Client: Which surface of the target does this binder cover?

Consultant: A mostly helical face, bordered by strands and loops, on an alkyl sulfatase C-terminal domain-containing protein from Actinomycetes. Every structure and effect here is predicted, and nothing rests on measured binding.

Client: The target sequence is: MPADLLFDFAAVHINGKAAEGVDLRINLNFVAPGSQSGEPWHMWVRHGVLNARPGQADDAQLTVTGPKAALVALLLDPGHAAETIAKHSLPTDGDVSVLEILAGVTDTFDPQFNIVIP

The starting design, a 74-residue minibinder, is: NSEEEKERMLKELEKMRKELRKAREELDELYDSGNYDPEKYERLSKEYYRLKKEYRIALDEFFRKFFAEELRNQ

This is the structural model for those sequences.
């Protein structure tokens, strides 16, 4: 899954009304297992709209690094973000509680199965 | 075959994505510019939310069909 498709999915599931007062910024570094280099992205939610761009933001409240499958699960199911981080031992830097805020303003995607990354 | 269906859906999604991204960026730029035009803001906002709704429906359908395959390919 391309990273920009992932962020588009996250963007269209933001509840614009619920997110009106939210202002959050998160770095996501997609890395292959055993690699030192990654694909850096940052996302932000403001004015009810999620945007994302390549690169890292210096003012991000949280940076999460890990394999694409784990970061996909994190963004598609932010209500279980703490479980995903623990299950995959994802390196984090900053305020993990912003993922709870993100979960609170994300409409539920129901694929008629659990979104669980093995 | 399902690979051909998946490719066709991805091409349609790509077209919708480009339109939504353009509308999203124009709206964000207008908000940040301080160069407010209320008629332009109303028009861009309506277009953004119309495209967002249409793209969400199409993207949800794609994920319902191919989501497990996308996870396995990670």
């Amino acid at each position: 899954m391309p990273a920009d498709l992932l962020f588009d999915f996250a963007a269209v599931h933001i509840n614009g009304k619920a997110a009106e007062g939210v202002d959050l910024r998160i770095n996501l570094n997609f890395v292959a297992p055993g690699s030192q280099s990654g694909e850096p992205w940052h996302m932000w939610v403001r004015h009810g709209v999620l945007n994302a761009r390549p690169g890292q933001a210096d003012d991000a409240q949280l940076t999460v690094t890990g394999p694409k499958a784990a970061l996909v699960a994190l963004l598609l199911d932010p209500g279980h973000a703490a479980e995903t981080i623990a299950k995959h031992s994802l390196p984090t830097d900053g305020d993990v509680s912003v993922l709870e805020i993100l979960a609170g303003v994300t409409d539920t995607f129901d694929p008629q199965f659990n979104i669980v990354i093995p | 075959n399902s690979e051909e269906e998946k490719e066709r859906m991805l091409k349609e999604l790509e077209k919708m994505r480009k339109e939504l991204r353009k509308a999203r960026e124009e709206l964000d730029e207008l908000y940040d510019s301080g160069n407010y035009d209320p008629e332009k803001y109303e028009r861009l906002s309506k277009e953004y939310y119309r495209l967002k709704k249409e793209y969400r429906i199409a993207l949800d359908e794609f994920f319902r069909k191919f989501f497990a395959e996308e996870l396995r390919n990670q």

Binder Arg56, in helix 2, packs on target Val12 and His13 and forms a salt bridge with Asp107. Does R56G make the binder stickier?

Consultant: No, it is predicted to be about equally sticky. Glycine only grazes target Val12, so the salt bridge seems dispensable. The starting design remains the current lead.

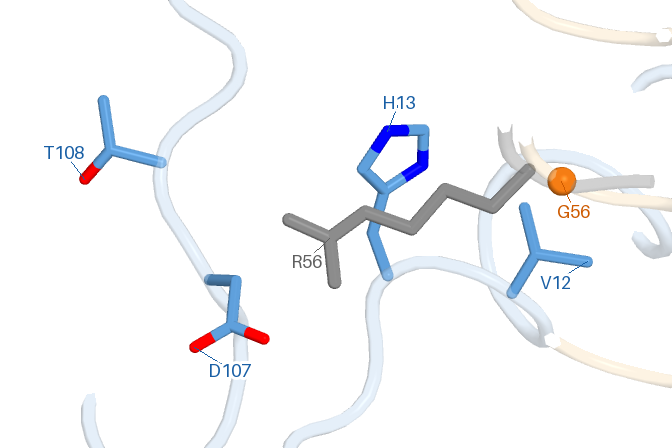
R56G beside target Val12, His13 and Asp107, with the old side chain gray, the new one orange and target residues blue. Each close-up shows one of several predicted models, with close polar atoms joined by dashes; the text goes by what most predictions agree on, which may be fewer bonds.

Client: Binder Asp32, in helix 1, pairs with target Arg46. Rate D32T: helps, hurts, or neutral?

Consultant: Neutral in the model. Uncharged threonine hardly reaches Arg46, but binder Asp28 also pairs with that arginine and may suffice.

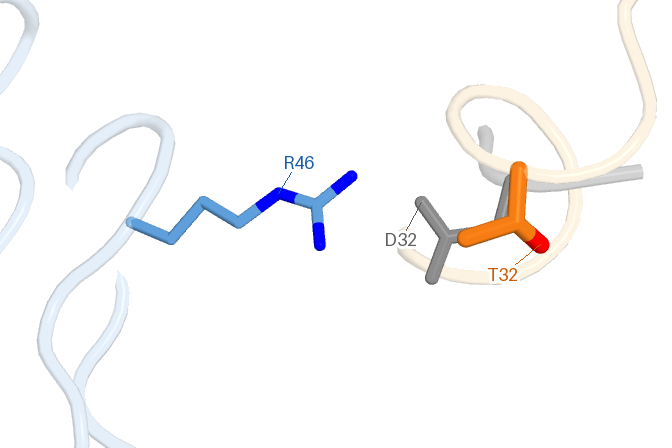
D32T beside target Arg46.

Client: Back at binder Arg56, against target Val12, His13 and Asp107, does R56Y improve affinity?

Consultant: No, predicted affinity drops sharply, and no reliable binding arrangement emerges. Since glycine is tolerated, the trouble is probably fitting a rigid ring where flexible arginine lies.

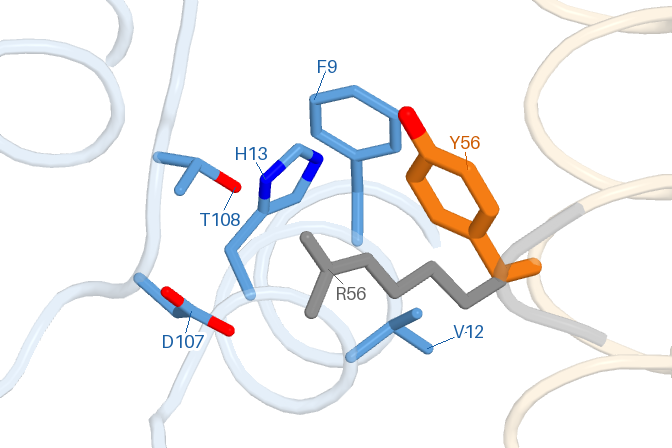
R56Y near target Phe9, Val12, His13 and Asp107.

Client: Binder Tyr31, in helix 1, rests on target His47. Categorise Y31E: affinity-enhancing, affinity-reducing, or affinity-neutral.

Consultant: Affinity-neutral, as computed. Glutamate makes no lasting contact, and the binder's salt bridges to target Arg46 disappear too, suggesting this edge contributes little.

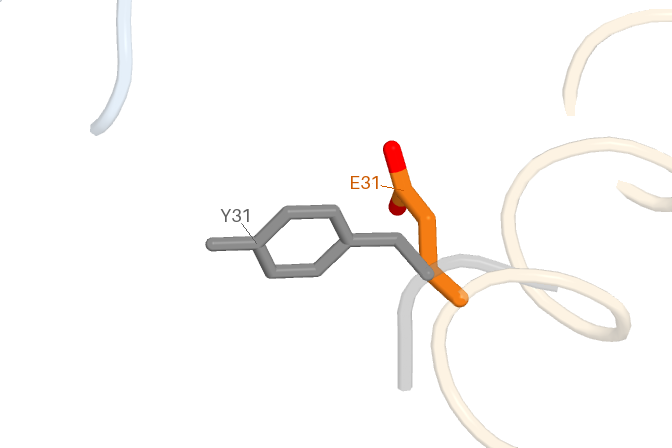
Y31E, with the old binder laid onto the new pose and no target residue close enough to draw.

Client: Binder Asp60, in helix 2, hydrogen-bonds to target His13 and packs on Phe109. Would dropping D60N mean missing a better binder?

Consultant: No, predicted binding declines, and the binder's placement becomes uncertain. Asparagine is similar in size but uncharged, so the carboxylate may be the better partner for His13.

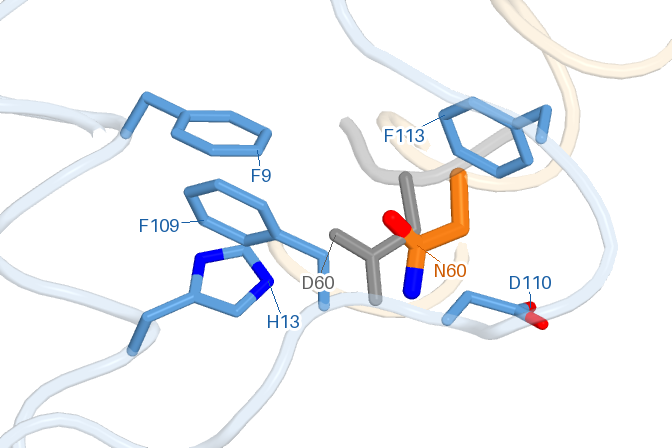
D60N near target Phe9, His13 and Phe109.

Client: Binder Lys53, in helix 2, has no steady target contact. Classify K53G: enhancing, reducing, or neutral.

Consultant: Neutral, by prediction. Glycine makes no contact either, and the helix apparently tolerates its flexibility.

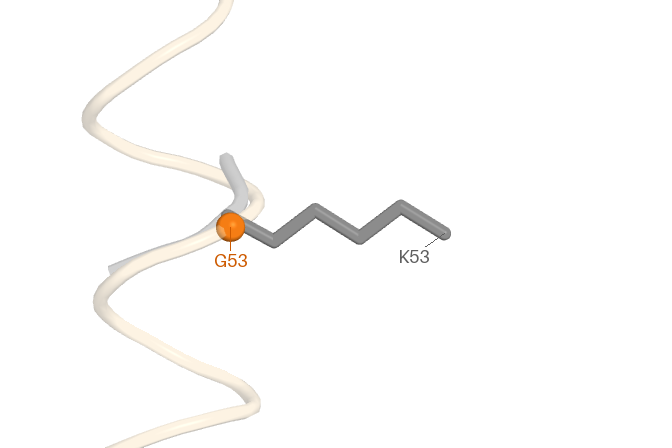
K53G, with no target residue close enough to draw.

Client: Does Y31W, replacing the binder tyrosine on target His47, make it stickier?

Consultant: No, about equally sticky in the model. Tryptophan also packs on His47, and its larger ring seems to add nothing.

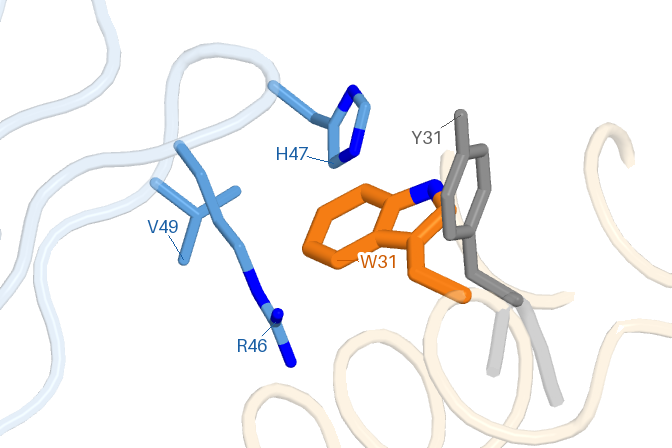
Y31W near target Arg46, His47 and Val49.

Client: And how do you rate Y31R, at that same contact with target His47?

Consultant: Predicted neutral. Arginine merely brushes His47. With acidic, basic and aromatic replacements all tolerated, the position looks undemanding.

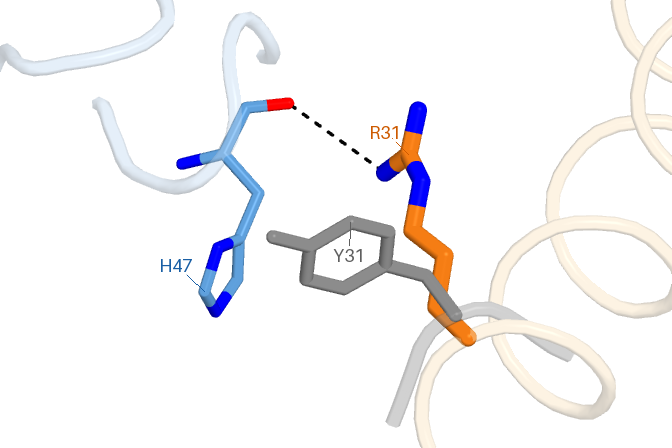
Y31R beside target His47, with the old binder laid onto the new pose.

Client: Binder Phe67, late in helix 2, makes no lasting target contact. Tell me whether F67Y improves affinity.

Consultant: Yes, predicted affinity improves. Tyrosine packs on target Met1, while binder Leu71 and Gln74 reach target Leu76 and Ala73. Those last two contacts also appear in neutral variants, so the Met1 packing is the likelier cause. The hydroxyl may suit a partly exposed rim. This variant becomes the current lead.

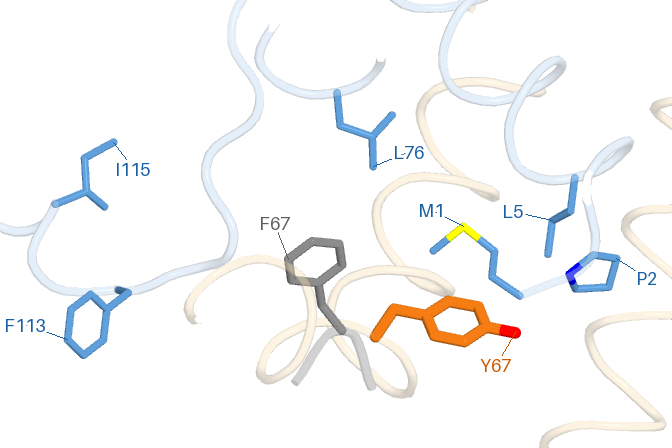
F67Y near target Met1, Pro2, Leu5 and Leu76.

Client: In the current lead, binder Tyr55 of helix 2 hydrogen-bonds to target Asp8 and packs on Asp8 and Val12. Categorise Y55F.

Consultant: Affinity-neutral, as modelled. Phenylalanine keeps only the Val12 contact, while binder Arg24 regains a salt bridge to target Asp8, perhaps offsetting the lost hydrogen bond.

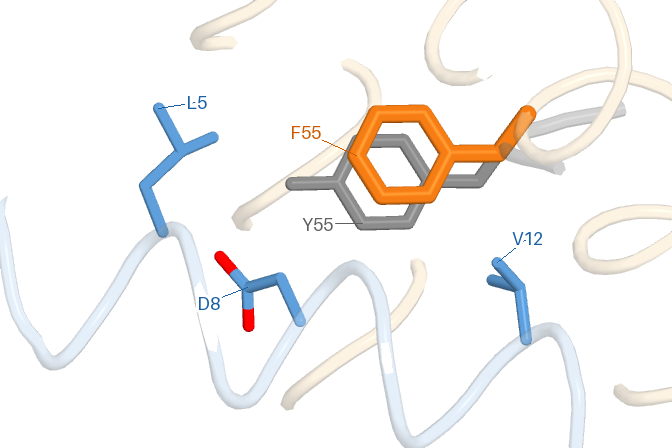
Y55F beside target Leu5, Asp8 and Val12.

Client: Y55V replaces the same tyrosine on target Asp8 and Val12. Would skipping it mean missing a better binder?

Consultant: Yes, keep it; it is predicted to bind better. Valine packs on Val12, and binder Leu10 and Arg17 gain contact with target Leu5. Since removing just the hydroxyl is neutral, shedding the ring's bulk probably lets the helices sit closer. The current lead now carries F67Y/Y55V.

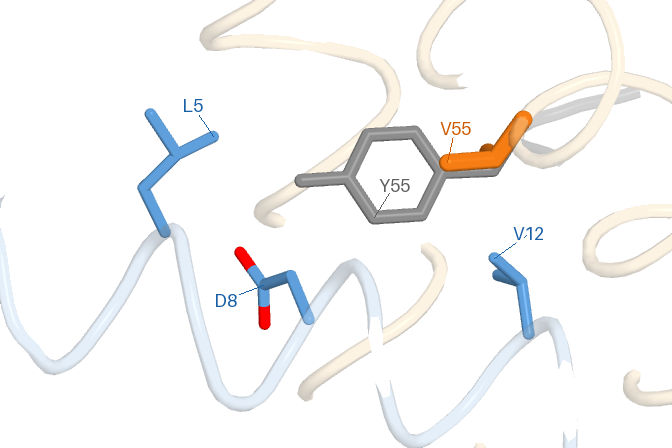
Y55V beside target Leu5, Asp8 and Val12.

Client: Binder Arg24, in helix 1, pairs with target Asp8, packs on Ala11 and Val49, and hydrogen-bonds to the Leu50 backbone. Binder Gly34, in a loop, has no steady contact. Classify R24S/G34P.

Consultant: Affinity-enhancing, by prediction. Serine hydrogen-bonds to target Asn51, and binder Asp28 gains a backbone hydrogen bond with target Arg46. Proline stays off the target. A shorter side chain may fit better against the strand, or proline may stiffen the loop, but neither can be credited alone. Both join the current lead.

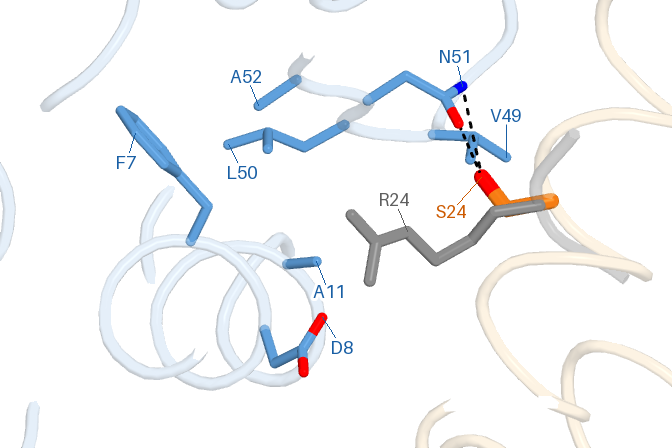
R24S near target Asp8, Ala11, Val49, Leu50 and Asn51.

Client: Binder Leu71, near the end of helix 2, packs on target Leu76. Does L71G make it stickier?

Consultant: No, less sticky in the model. Glycine only skims target Gln112, and binder Gln74 leaves target Ala73. Lost hydrophobic packing and a looser helix end could both contribute.

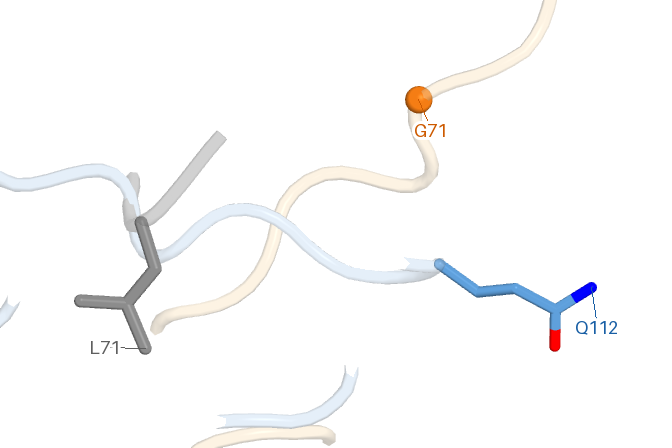
L71G near target Gln112, with the old binder laid onto the new pose.

Client: Binder Tyr41, in helix 2, has no lasting hold on the target. Rate Y41E.

Consultant: Neutral, as computed. Glutamate also stays clear, presumably too far away for its charge to matter.

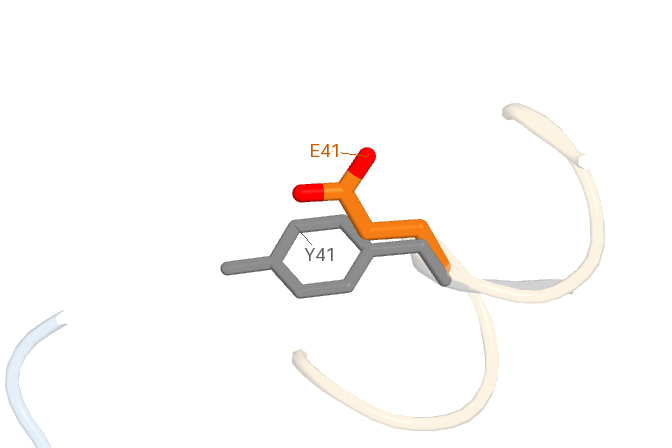
Y41E, with no target residue close enough to draw.

Client: Binder Glu5, early in helix 1, likewise lacks a steady contact. Does E5L improve affinity?

Consultant: No, predicted affinity is steady. Leucine finds no target surface to pack against.

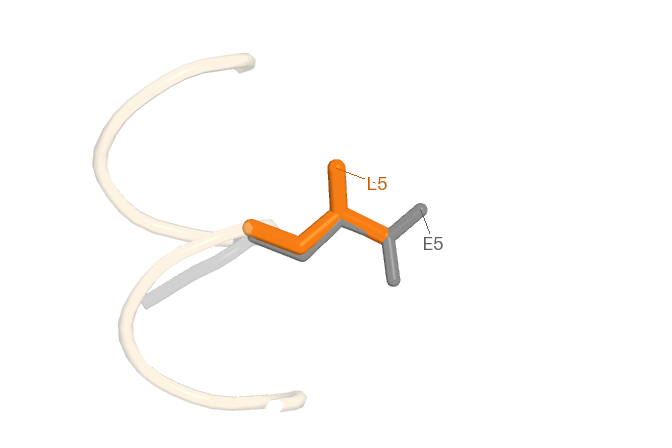
E5L, with no target residue close enough to draw.

Client: Binder Phe63, in helix 2, packs on target Met1, Leu5, Phe9 and Phe109. Categorise F63E.

Consultant: Strongly affinity-reducing, by prediction. Glutamate retains only Phe9, and binder Leu10, Asp60 and Tyr67 lose packing too. Putting a charge into this hydrophobic pocket is probably costly, as is losing the ring.

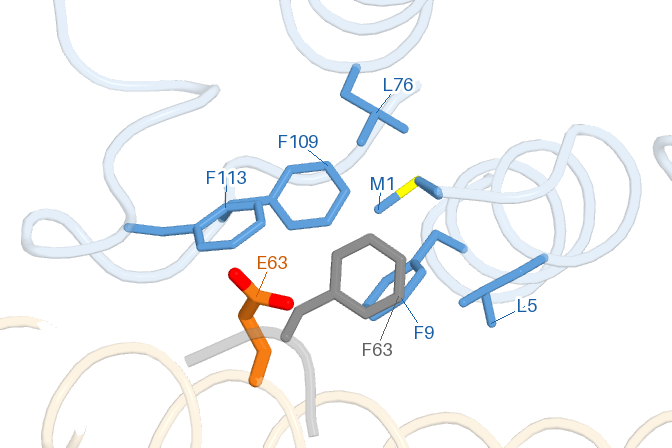
F63E among target Met1, Leu5, Phe9 and Phe109.

Client: Binder Arg17, in helix 1, forms salt bridges with target Asp4 and Asp8 and packs on Leu5. Would leaving out R17M mean missing a better binder?

Consultant: No, drop it; modelled binding declines. Methionine packs on Leu5 and Asp8 but cannot form salt bridges, so this acidic patch appears to want a positive charge.

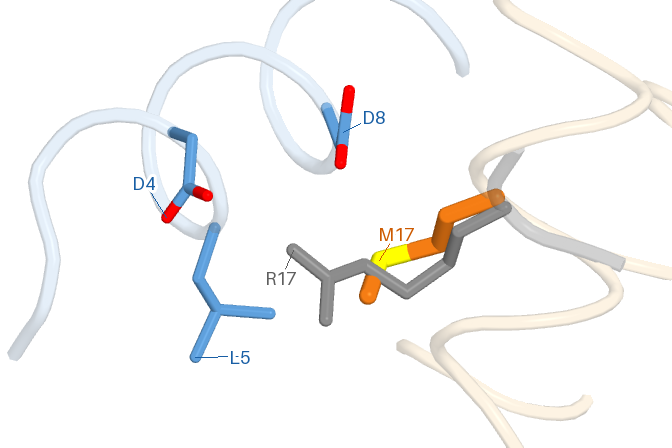
R17M beside target Asp4, Leu5 and Asp8.

Client: Binder Arg72, at the end of helix 2, leans on target Gln112. Classify R72K.

Consultant: Predicted neutral. Lysine loses that contact, which is probably too peripheral to matter much.

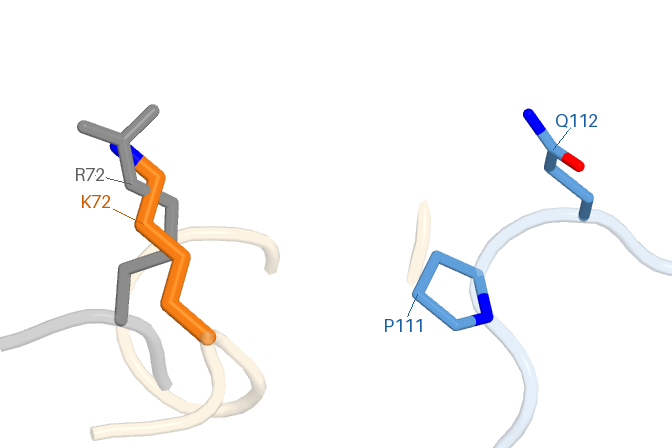
R72K near target Pro111 and Gln112.

Client: Does F63N, replacing the binder ring on target Met1, Leu5, Phe9 and Phe109, make it stickier?

Consultant: No, it is predicted to be far less sticky. Asparagine touches target Phe9 and Phe113 but loses the rest. Since this uncharged residue fares badly, as glutamate does, the pocket probably needs hydrophobic bulk.

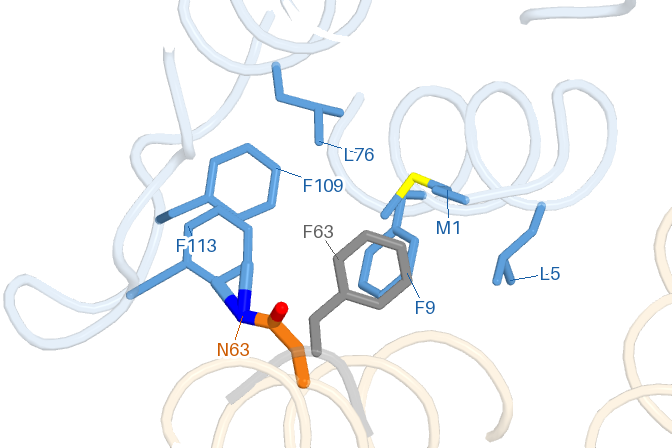
F63N among target Met1, Leu5, Phe9, Phe109 and Phe113.

Client: Which design is best overall?

Consultant: The one carrying R24S/G34P/Y55V/F67Y, predicted to bind far better than the start, with a confidently modelled interface.

Its sequence is: NSEEEKERMLKELEKMRKELRKASEELDELYDSPNYDPEKYERLSKEYYRLKKEVRIALDEFFRKFYAEELRNQ

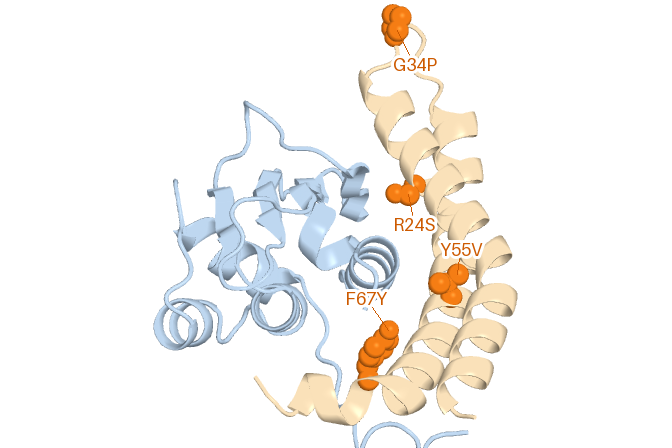
The final complex, with the target pale blue, the binder pale orange and side chains that differ from the start as orange spheres.

Client: So what does this target want from a binder?

Consultant: The predictions favor a large hydrophobic side chain, here binder Phe63, in the pocket of target Met1, Leu5, Phe9 and Phe109. They extend that packing with binder Tyr67 on target Met1 and binder Leu71 on target Leu76. They also favor matched polar partners: binder Arg17 for target Asp4 and Asp8, and binder Asp60 for target His13.

Against target Val12, compact valine is preferred to a ring at binder position 55. Binder Ser24 and Pro34 are favored as a pair, while binder positions 5, 31, 32, 41, 53 and 72 tolerate the substitutions tried. The predictions argue against polar residues at binder position 63, tyrosine at 56, glycine at 71, and removing the charge at 17 or 60.